Engineer: The target is a bacterial polymerase beta nucleotidyltransferase domain-containing protein, possibly just one domain of it.

Target sequence: MNDAAIREYHARRDRELRQEREALRLEVLESAREAIRRSAPLFPAIRAVYLFGSLLKPERFRPDSDVDVAIDCDDIEVETPFCRKLEEALERDVDLRPRIGAVARAVEQGGELCHEREIPGP

Starting minibinder: QTAYEKLREEYERRKDSLSPEERAFVERFFALFVSKGYGGIAYPFSNNSDSPDIIEAKFHFRNVLRLIQ

The predicted pose of the binder on its target:
Amino acid sequence: MNDAAIREYHARRDRELRQEREALRLEVLESAREAIRRSAPLFPAIRAVYLFGSLLKPERFRPDSDVDVAIDCDDIEVETPFCRKLEEALERDVDLRPRIGAVARAVEQGGELCHEREIPGP
Amino acid sequence: QTAYEKLREEYERRKDSLSPEERAFVERFFALFVSKGYGGIAYPFSNNSDSPDIIEAKFHFRNVLRLIQ
Repeated sequence: MNDAAIREYHARRDRELRQEREALRLEVLESAREAIRRSAPLFPAIRAVYLFGSLLKPERFRPDSDVDVAIDCDDIEVETPFCRKLEEALERDVDLRPRIGAVARAVEQGGELCHEREIPGP
Repeated sequence: QTAYEKLREEYERRKDSLSPEERAFVERFFALFVSKGYGGIAYPFSNNSDSPDIIEAKFHFRNVLRLIQ
């Protein structure tokens, strides 16, 4: 087997793996948006929910990655049941964190707003 | 070792890297964890005792640990 054939085999396999991971990322991303859209309104104390991290970065999401979620919330007691609801919908771990400190900076640099509580108008 | 003692140990190791706002938030979660009665559960958790209460405690424990990390 010559060296050129070996390199081409590995190059093709690498492209296929990148494509598979990117397809997974996009699938999980759409599922996460949907899960947040359906679940967050069930918790009135939630003011806003953001996605961030590797899920939003092309080719950075791996099959064993958590979904990173940032939350603005009036009542910390809702965070755990909300996280559980998201994990059930996504069938994978969710790393739900308050949008403060380092998380707030990460959201500012590359987050996506997925839910914002509607404030009743005047 | 209790679940609370394990979480407190991890927090003391990381505390100086957290902002005052982050520390206040973690302390609120400690209070919540204790108020639900999970803080006295032995750590590491038994794998042979997956009652609904233990499952709930494991979930809360993991979530608090993530706030610290």

Analyst: Every structure and outcome here is a computer prediction, with no laboratory measurement behind it.

Engineer: What does Arg66→His do in the binder's third helix?

Analyst: It is predicted to impair binding. Arg66 forms a salt bridge with the target's Asp66, hydrogen-bonds to the Val94 backbone and rests against Asp95. Histidine is shorter and mostly uncharged, so it probably cannot replace those interactions, and the variant has no reliable docking position. Arg66 stays.

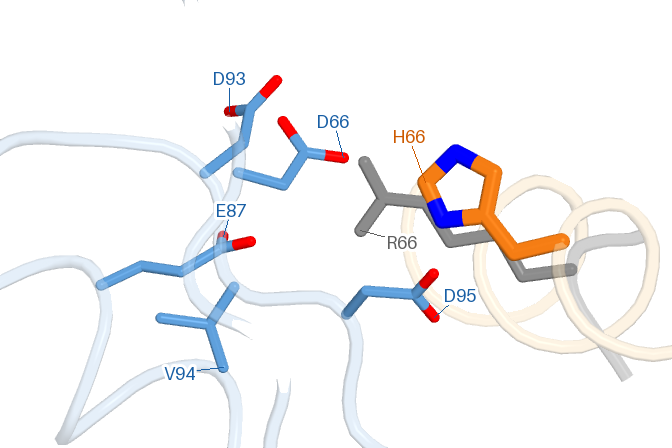
Arg66→His overlaid on the earlier pose near target Asp66, Val94 and Asp95, with the old side chain gray, the new one orange and target residues blue. Throughout, dashed lines are the polar contacts of just the one model drawn; only those that persist from model to model count as bonds in the text.

Engineer: And Glu9→Arg, in the first helix?

Analyst: That ranks better and becomes the baseline. Neither side chain makes steady contact with the target, so direct contacts don't explain the gain. The charge reversal may act indirectly.

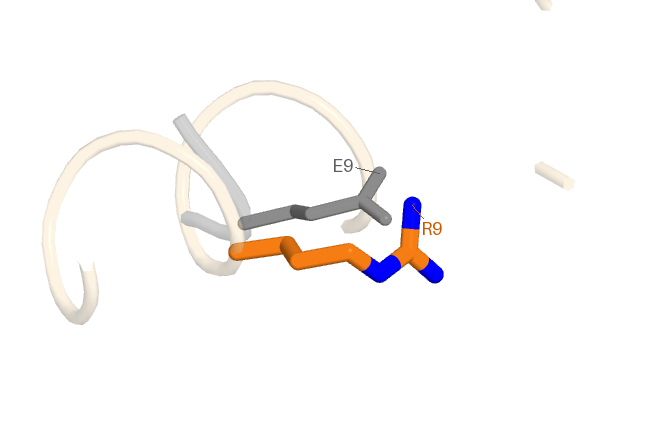
Glu9→Arg with the designs overlaid and no target residue near enough to draw.

Engineer: What about Glu21→Leu and Leu32→Arg in the second helix, with Asn63→Val in the third?

Analyst: A large predicted loss, so the baseline holds. There, Glu21 lies against the target's Ile100, Leu32 covers Ile76 and Glu77, and Asn63 hydrogen-bonds to the Leu96 backbone while touching Pro98. Valine's side chain cannot make that bond, and arginine puts a charge beside greasy Ile76. Either could matter, but the variant has no dependable pose and the effects can't be separated.

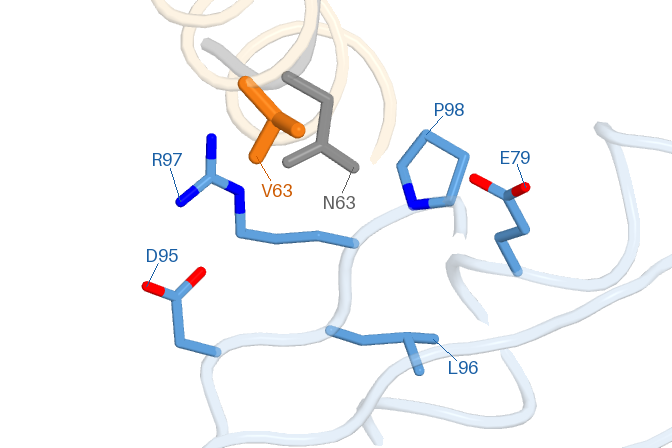
Asn63→Val overlaid on the earlier pose near target Leu96 and Pro98.

Engineer: How do Phe29→Met, Leu32→Val and Lys58→Arg fare together?

Analyst: They rank far worse and are dropped. In the baseline, Phe29 only grazes the target's Ile76, and Lys58 has no lasting contact. Leu32 is the most engaged, and a shorter, branched valine may not reach Ile76 and Glu77. That is only a suspicion, since the substitutions come together and the complex is too uncertain to inspect.

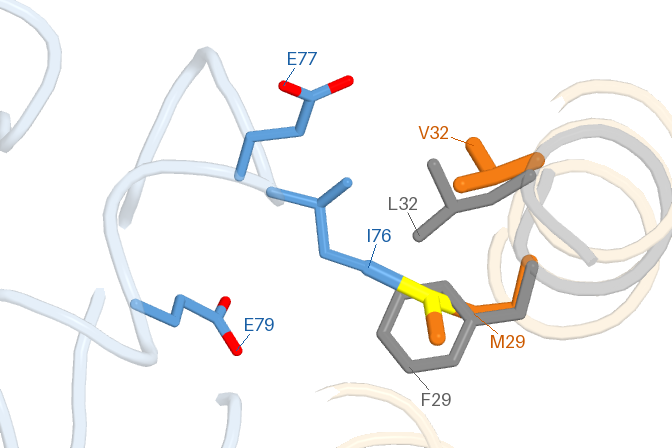
Leu32→Val and Phe29→Met beside target Ile76, Glu77 and Glu79.

Engineer: Suppose the binder takes Glu22→Gln, Glu56→Met and Phe59→Ser.

Analyst: It becomes a much poorer predicted binder, with no settled pose, and the baseline stands. Glu22 just brushes the target's Ile100 and Gly101, while Glu56 sits near the similarly charged Glu77. Phe59, though, nestles against Glu79, Thr80, Cys83 and Leu96. A small, polar serine would give up most of that surface, which may outweigh any relief of repulsion at position 56.

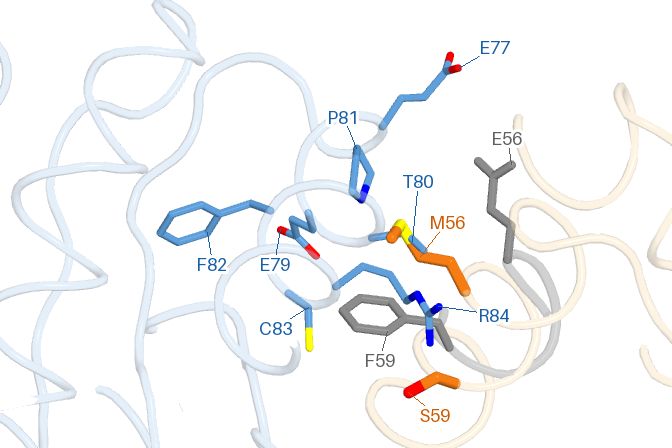
Phe59→Ser and Glu56→Met overlaid on the earlier pose near target Glu77, Glu79, Thr80 and Cys83.

Engineer: What happens with Phe59→Leu alone?

Analyst: This is predicted to impair binding severely, so Phe59 stays. Leucine is still hydrophobic, yet the binder no longer docks convincingly. The patch around the target's Cys83 and Leu96 seems to need the size and flat shape of the phenyl ring.

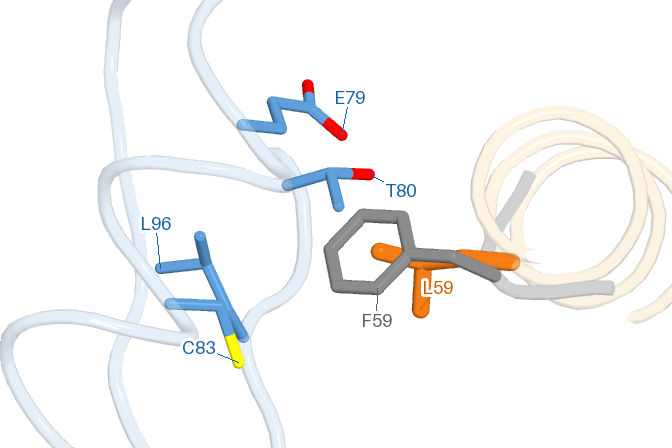
Phe59→Leu beside target Glu79, Thr80, Cys83 and Leu96.

Engineer: And Glu21→Lys, Glu22→Asp and Glu56→Ile?

Analyst: The combination ranks far worse and is set aside. It reverses the charge beside the target's Ile100, shortens a marginal contact and removes the acid near Glu77. That last change might seem helpful, but isoleucine's branching is less favorable in a helix. With no trustworthy pose, the contacts don't identify a cause.

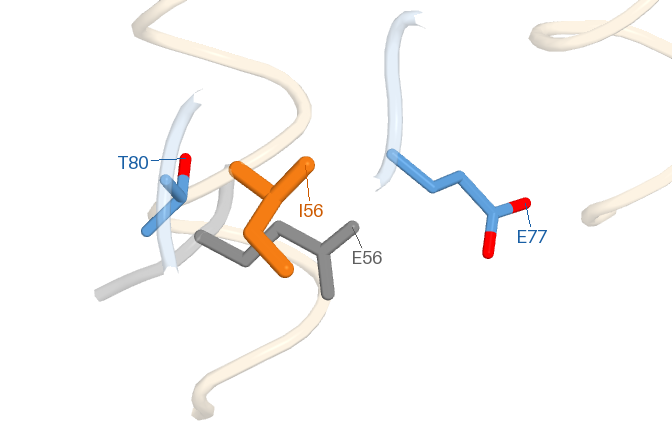
Glu56→Ile near target Glu77 and Thr80.

Engineer: What does Ser35→Arg do in the second helix?

Analyst: It gives a predicted loss, leaving the baseline unchanged. Serine has no steady partner, whereas arginine reaches the target's Glu77 for a salt bridge. The binder also shifts: its Glu56 moves from near Glu77 to pair with Arg84, its Arg62 pairs with Glu87, and its His60 meets Thr80. Meanwhile Phe59 loses the target's Glu79 and Leu96. The new charge pairs may not compensate for unseating that ring.

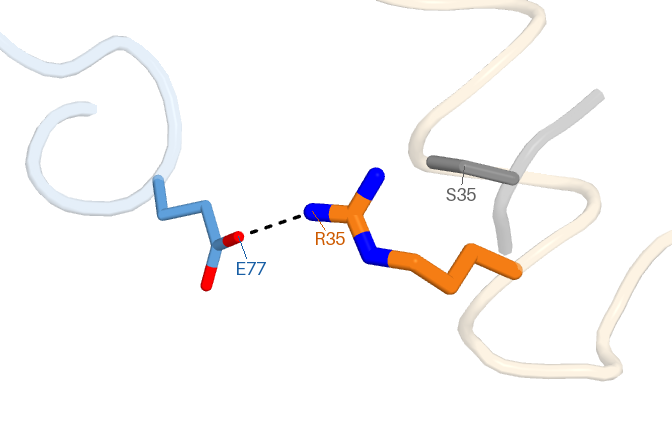
Ser35→Arg beside target Glu77.

Engineer: What if Ser35→Arg comes with Phe25→Tyr and Arg62→Lys?

Analyst: That variant is a better predicted binder, and all three substitutions enter the baseline. Tyr25 keeps phenylalanine's contacts with the target's Ile76, Pro98 and Ile100, and adds packing and a hydrogen bond to Glu79. Arg35 again pairs with Glu77, and Lys62 skims Asp95 where arginine had no steady contact. The binder's His60 also gains contact with Glu79 and a hydrogen bond to the Ile76 backbone. Phe59 stays on Leu96 this time. Tyrosine's hydroxyl may help hold that arrangement, though its contribution isn't isolated.

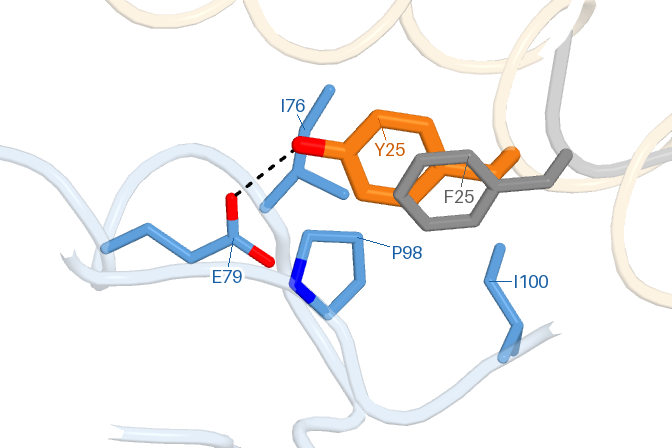
Phe25→Tyr among target Ile76, Glu79, Pro98 and Ile100.

Engineer: How does Tyr25→Asn compare?

Analyst: It ranks far worse, so tyrosine remains. Asparagine touches only the target's Ile100, giving up Ile76, Pro98 and the bond to Glu79. The binder's Arg28 also leaves Ile76 and its His60 leaves Glu79, although Glu56 picks up Thr80. A small polar group apparently cannot span this largely hydrophobic patch as the ring does.

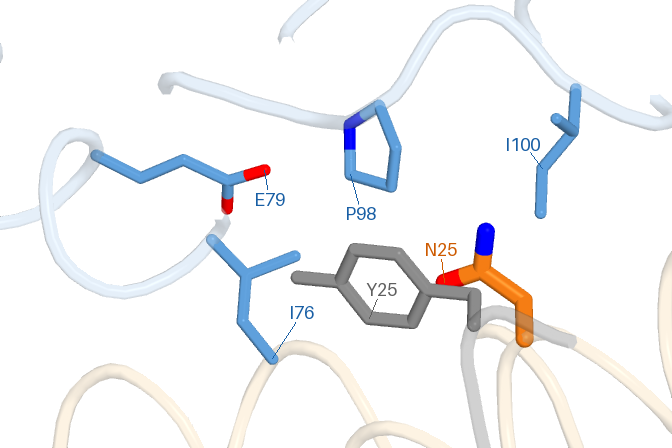
Tyr25→Asn among target Ile76, Glu79, Pro98 and Ile100.

Engineer: And Tyr25→Glu with Glu56→Asp and Phe59→Trp?

Analyst: The predicted loss is large, no clear pose emerges, and none is kept. Glutamate would remove the ring and bring a negative charge toward the target's Glu79. Tryptophan may be too bulky for Phe59's place by Cys83 and Leu96, while aspartate keeps an acid near Glu77. With both aromatic sites altered, tryptophan can't be judged separately.

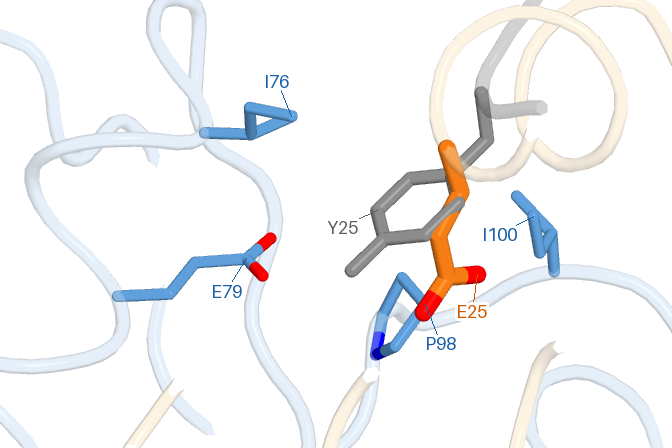
Tyr25→Glu overlaid on the earlier pose near target Ile76, Glu79, Pro98 and Ile100.

Engineer: What about Arg35→Leu by itself?

Analyst: It is predicted to impair binding, so Arg35 is retained. The salt bridge to the target's Glu77 disappears, and leucine finds no steady contact in its place. Arginine therefore seems useful in this baseline, even though introducing it alone earlier was a loss. Its value probably depends on how the rest of the binder sits.

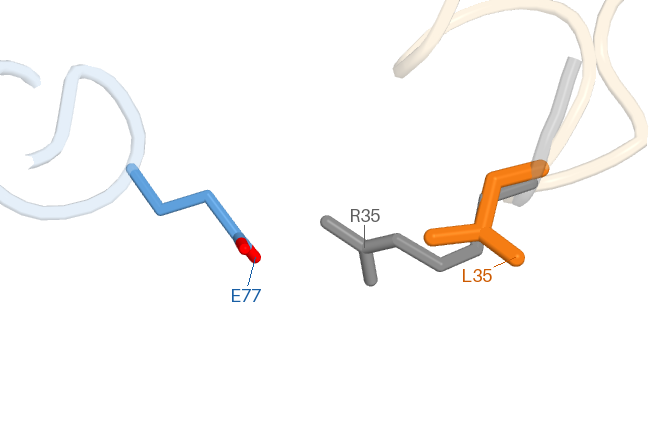
Arg35→Leu near target Glu77.

Engineer: And Arg28→Lys, in the second helix?

Analyst: It ranks about the same, and the baseline keeps arginine. Both side chains lie against the target's Ile76, plausibly through their hydrocarbon stems. The binder's His60 trades packing against Glu79 for a hydrogen bond to it, with no evident net effect.

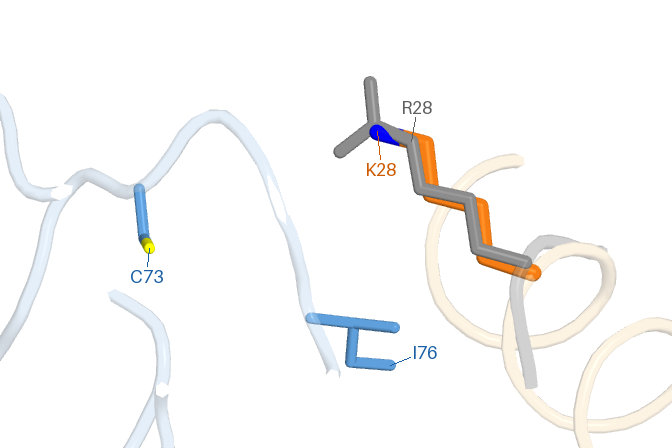
Arg28→Lys near target Cys73 and Ile76.

Engineer: What comes of Glu21→Asp, Lys62→Met and Leu67→Arg?

Analyst: A much poorer predicted binder, which is not carried forward. Glu21 and Leu67 both touch the target's Ile100 in the baseline. Aspartate shortens one contact, arginine makes the other charged, and methionine removes the positive charge near Asp95. Poorer coverage of Ile100 is a reasonable guess, but the variant's placement is too uncertain to confirm it.

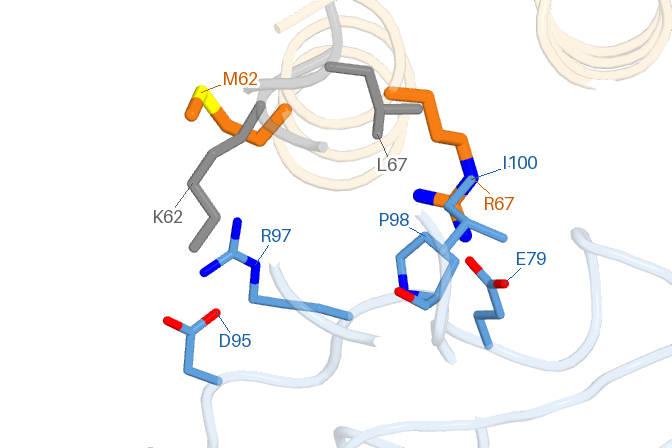
Leu67→Arg and Lys62→Met overlaid on the earlier pose near target Asp95, Arg97 and Ile100.

Engineer: How about Arg28→Lys together with Lys6→Phe and Asp50→Asn?

Analyst: These are predicted to improve binding and form the new baseline. Lys28 still rests on the target's Ile76, while position 6 in the first helix and position 50 in a loop make no steady target contact before or after. The binder's His60 now hydrogen-bonds to Thr80 instead of the Ile76 backbone and lets go of Glu79, and its Glu56 settles against Thr80. Since Arg28→Lys alone was neutral, the other substitutions probably contribute indirectly, but the contacts don't show how.

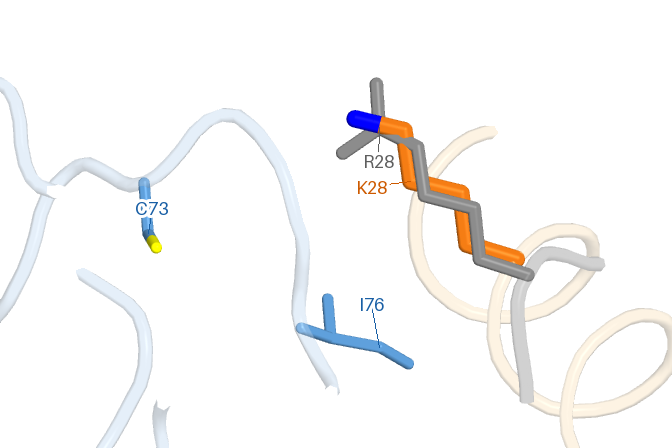
Arg28→Lys near target Cys73 and Ile76.

Engineer: And Phe29→Met with Phe30→Leu and Tyr43→Val?

Analyst: That ranks worse, and the baseline holds. Met29 sits more fully against the target's Ile76 than phenylalanine did, but the binder's Lys28 and His60 both lose that residue. Positions 30 and 43 have no steady target contact in either design. Removing these aromatic rings may disturb the binder's own packing, though no single substitution can be blamed.

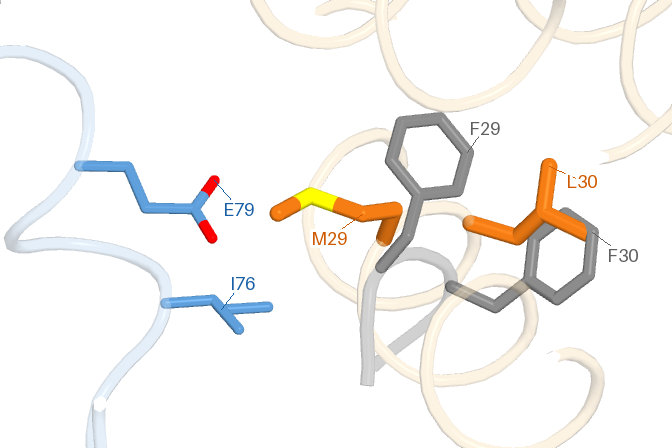
Phe29→Met and Phe30→Leu with target Ile76 and Glu79.

Engineer: Which design comes out best overall?

Analyst: The one carrying Lys6→Phe, Glu9→Arg, Phe25→Tyr, Arg28→Lys, Ser35→Arg, Asp50→Asn and Arg62→Lys. It ranks far better than the start, with a confidently predicted interface.

Final sequence: QTAYEFLRREYERRKDSLSPEERAYVEKFFALFVRKGYGGIAYPFSNNSNSPDIIEAKFHFKNVLRLIQ

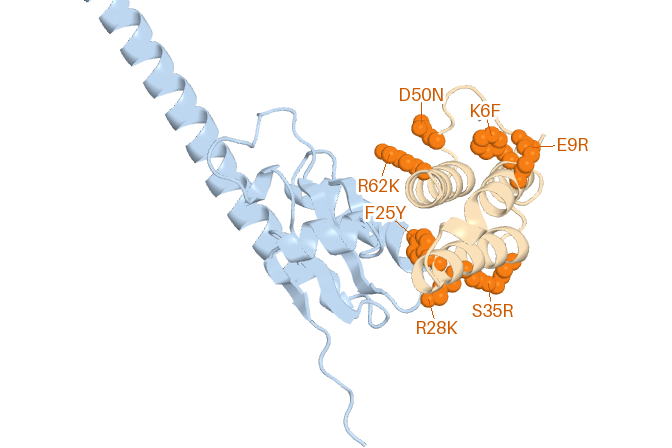
The whole final complex, with the target pale blue, the binder pale orange and side chains that differ from the start as orange spheres.

Engineer: So what does this target want from a binder?

Analyst: The predictions favor aromatic anchors on the second and third helices. Tyr25 spans the target's Ile76, Pro98 and Ile100 while hydrogen-bonding to Glu79, and Phe59 fits against Glu79, Thr80, Cys83 and Leu96. Around them, the binder's Leu32 and Lys28 cover Ile76, and its Glu21 and Leu67 flank Ile100, although Glu21, Leu32 and Leu67 change only in combinations.

Long, positive side chains suit the target's acids: the binder's Arg35 and Lys36 pair with Glu77, and its Arg66 ends up paired with Asp95, despite nearby Arg97. The binder's Asn63 and His60 supply hydrogen bonds to the Leu96 backbone and Thr80.

The predictions argue against shrinking either anchor, putting histidine at 66 or leucine at 35, and adding salt bridges at the cost of Phe59's packing. Removing the acid at 56 brings no gain in the combinations tried, despite its closeness to Glu77. Positions away from the interface can also matter, as Glu9→Arg shows, so each substitution is best judged within the whole design.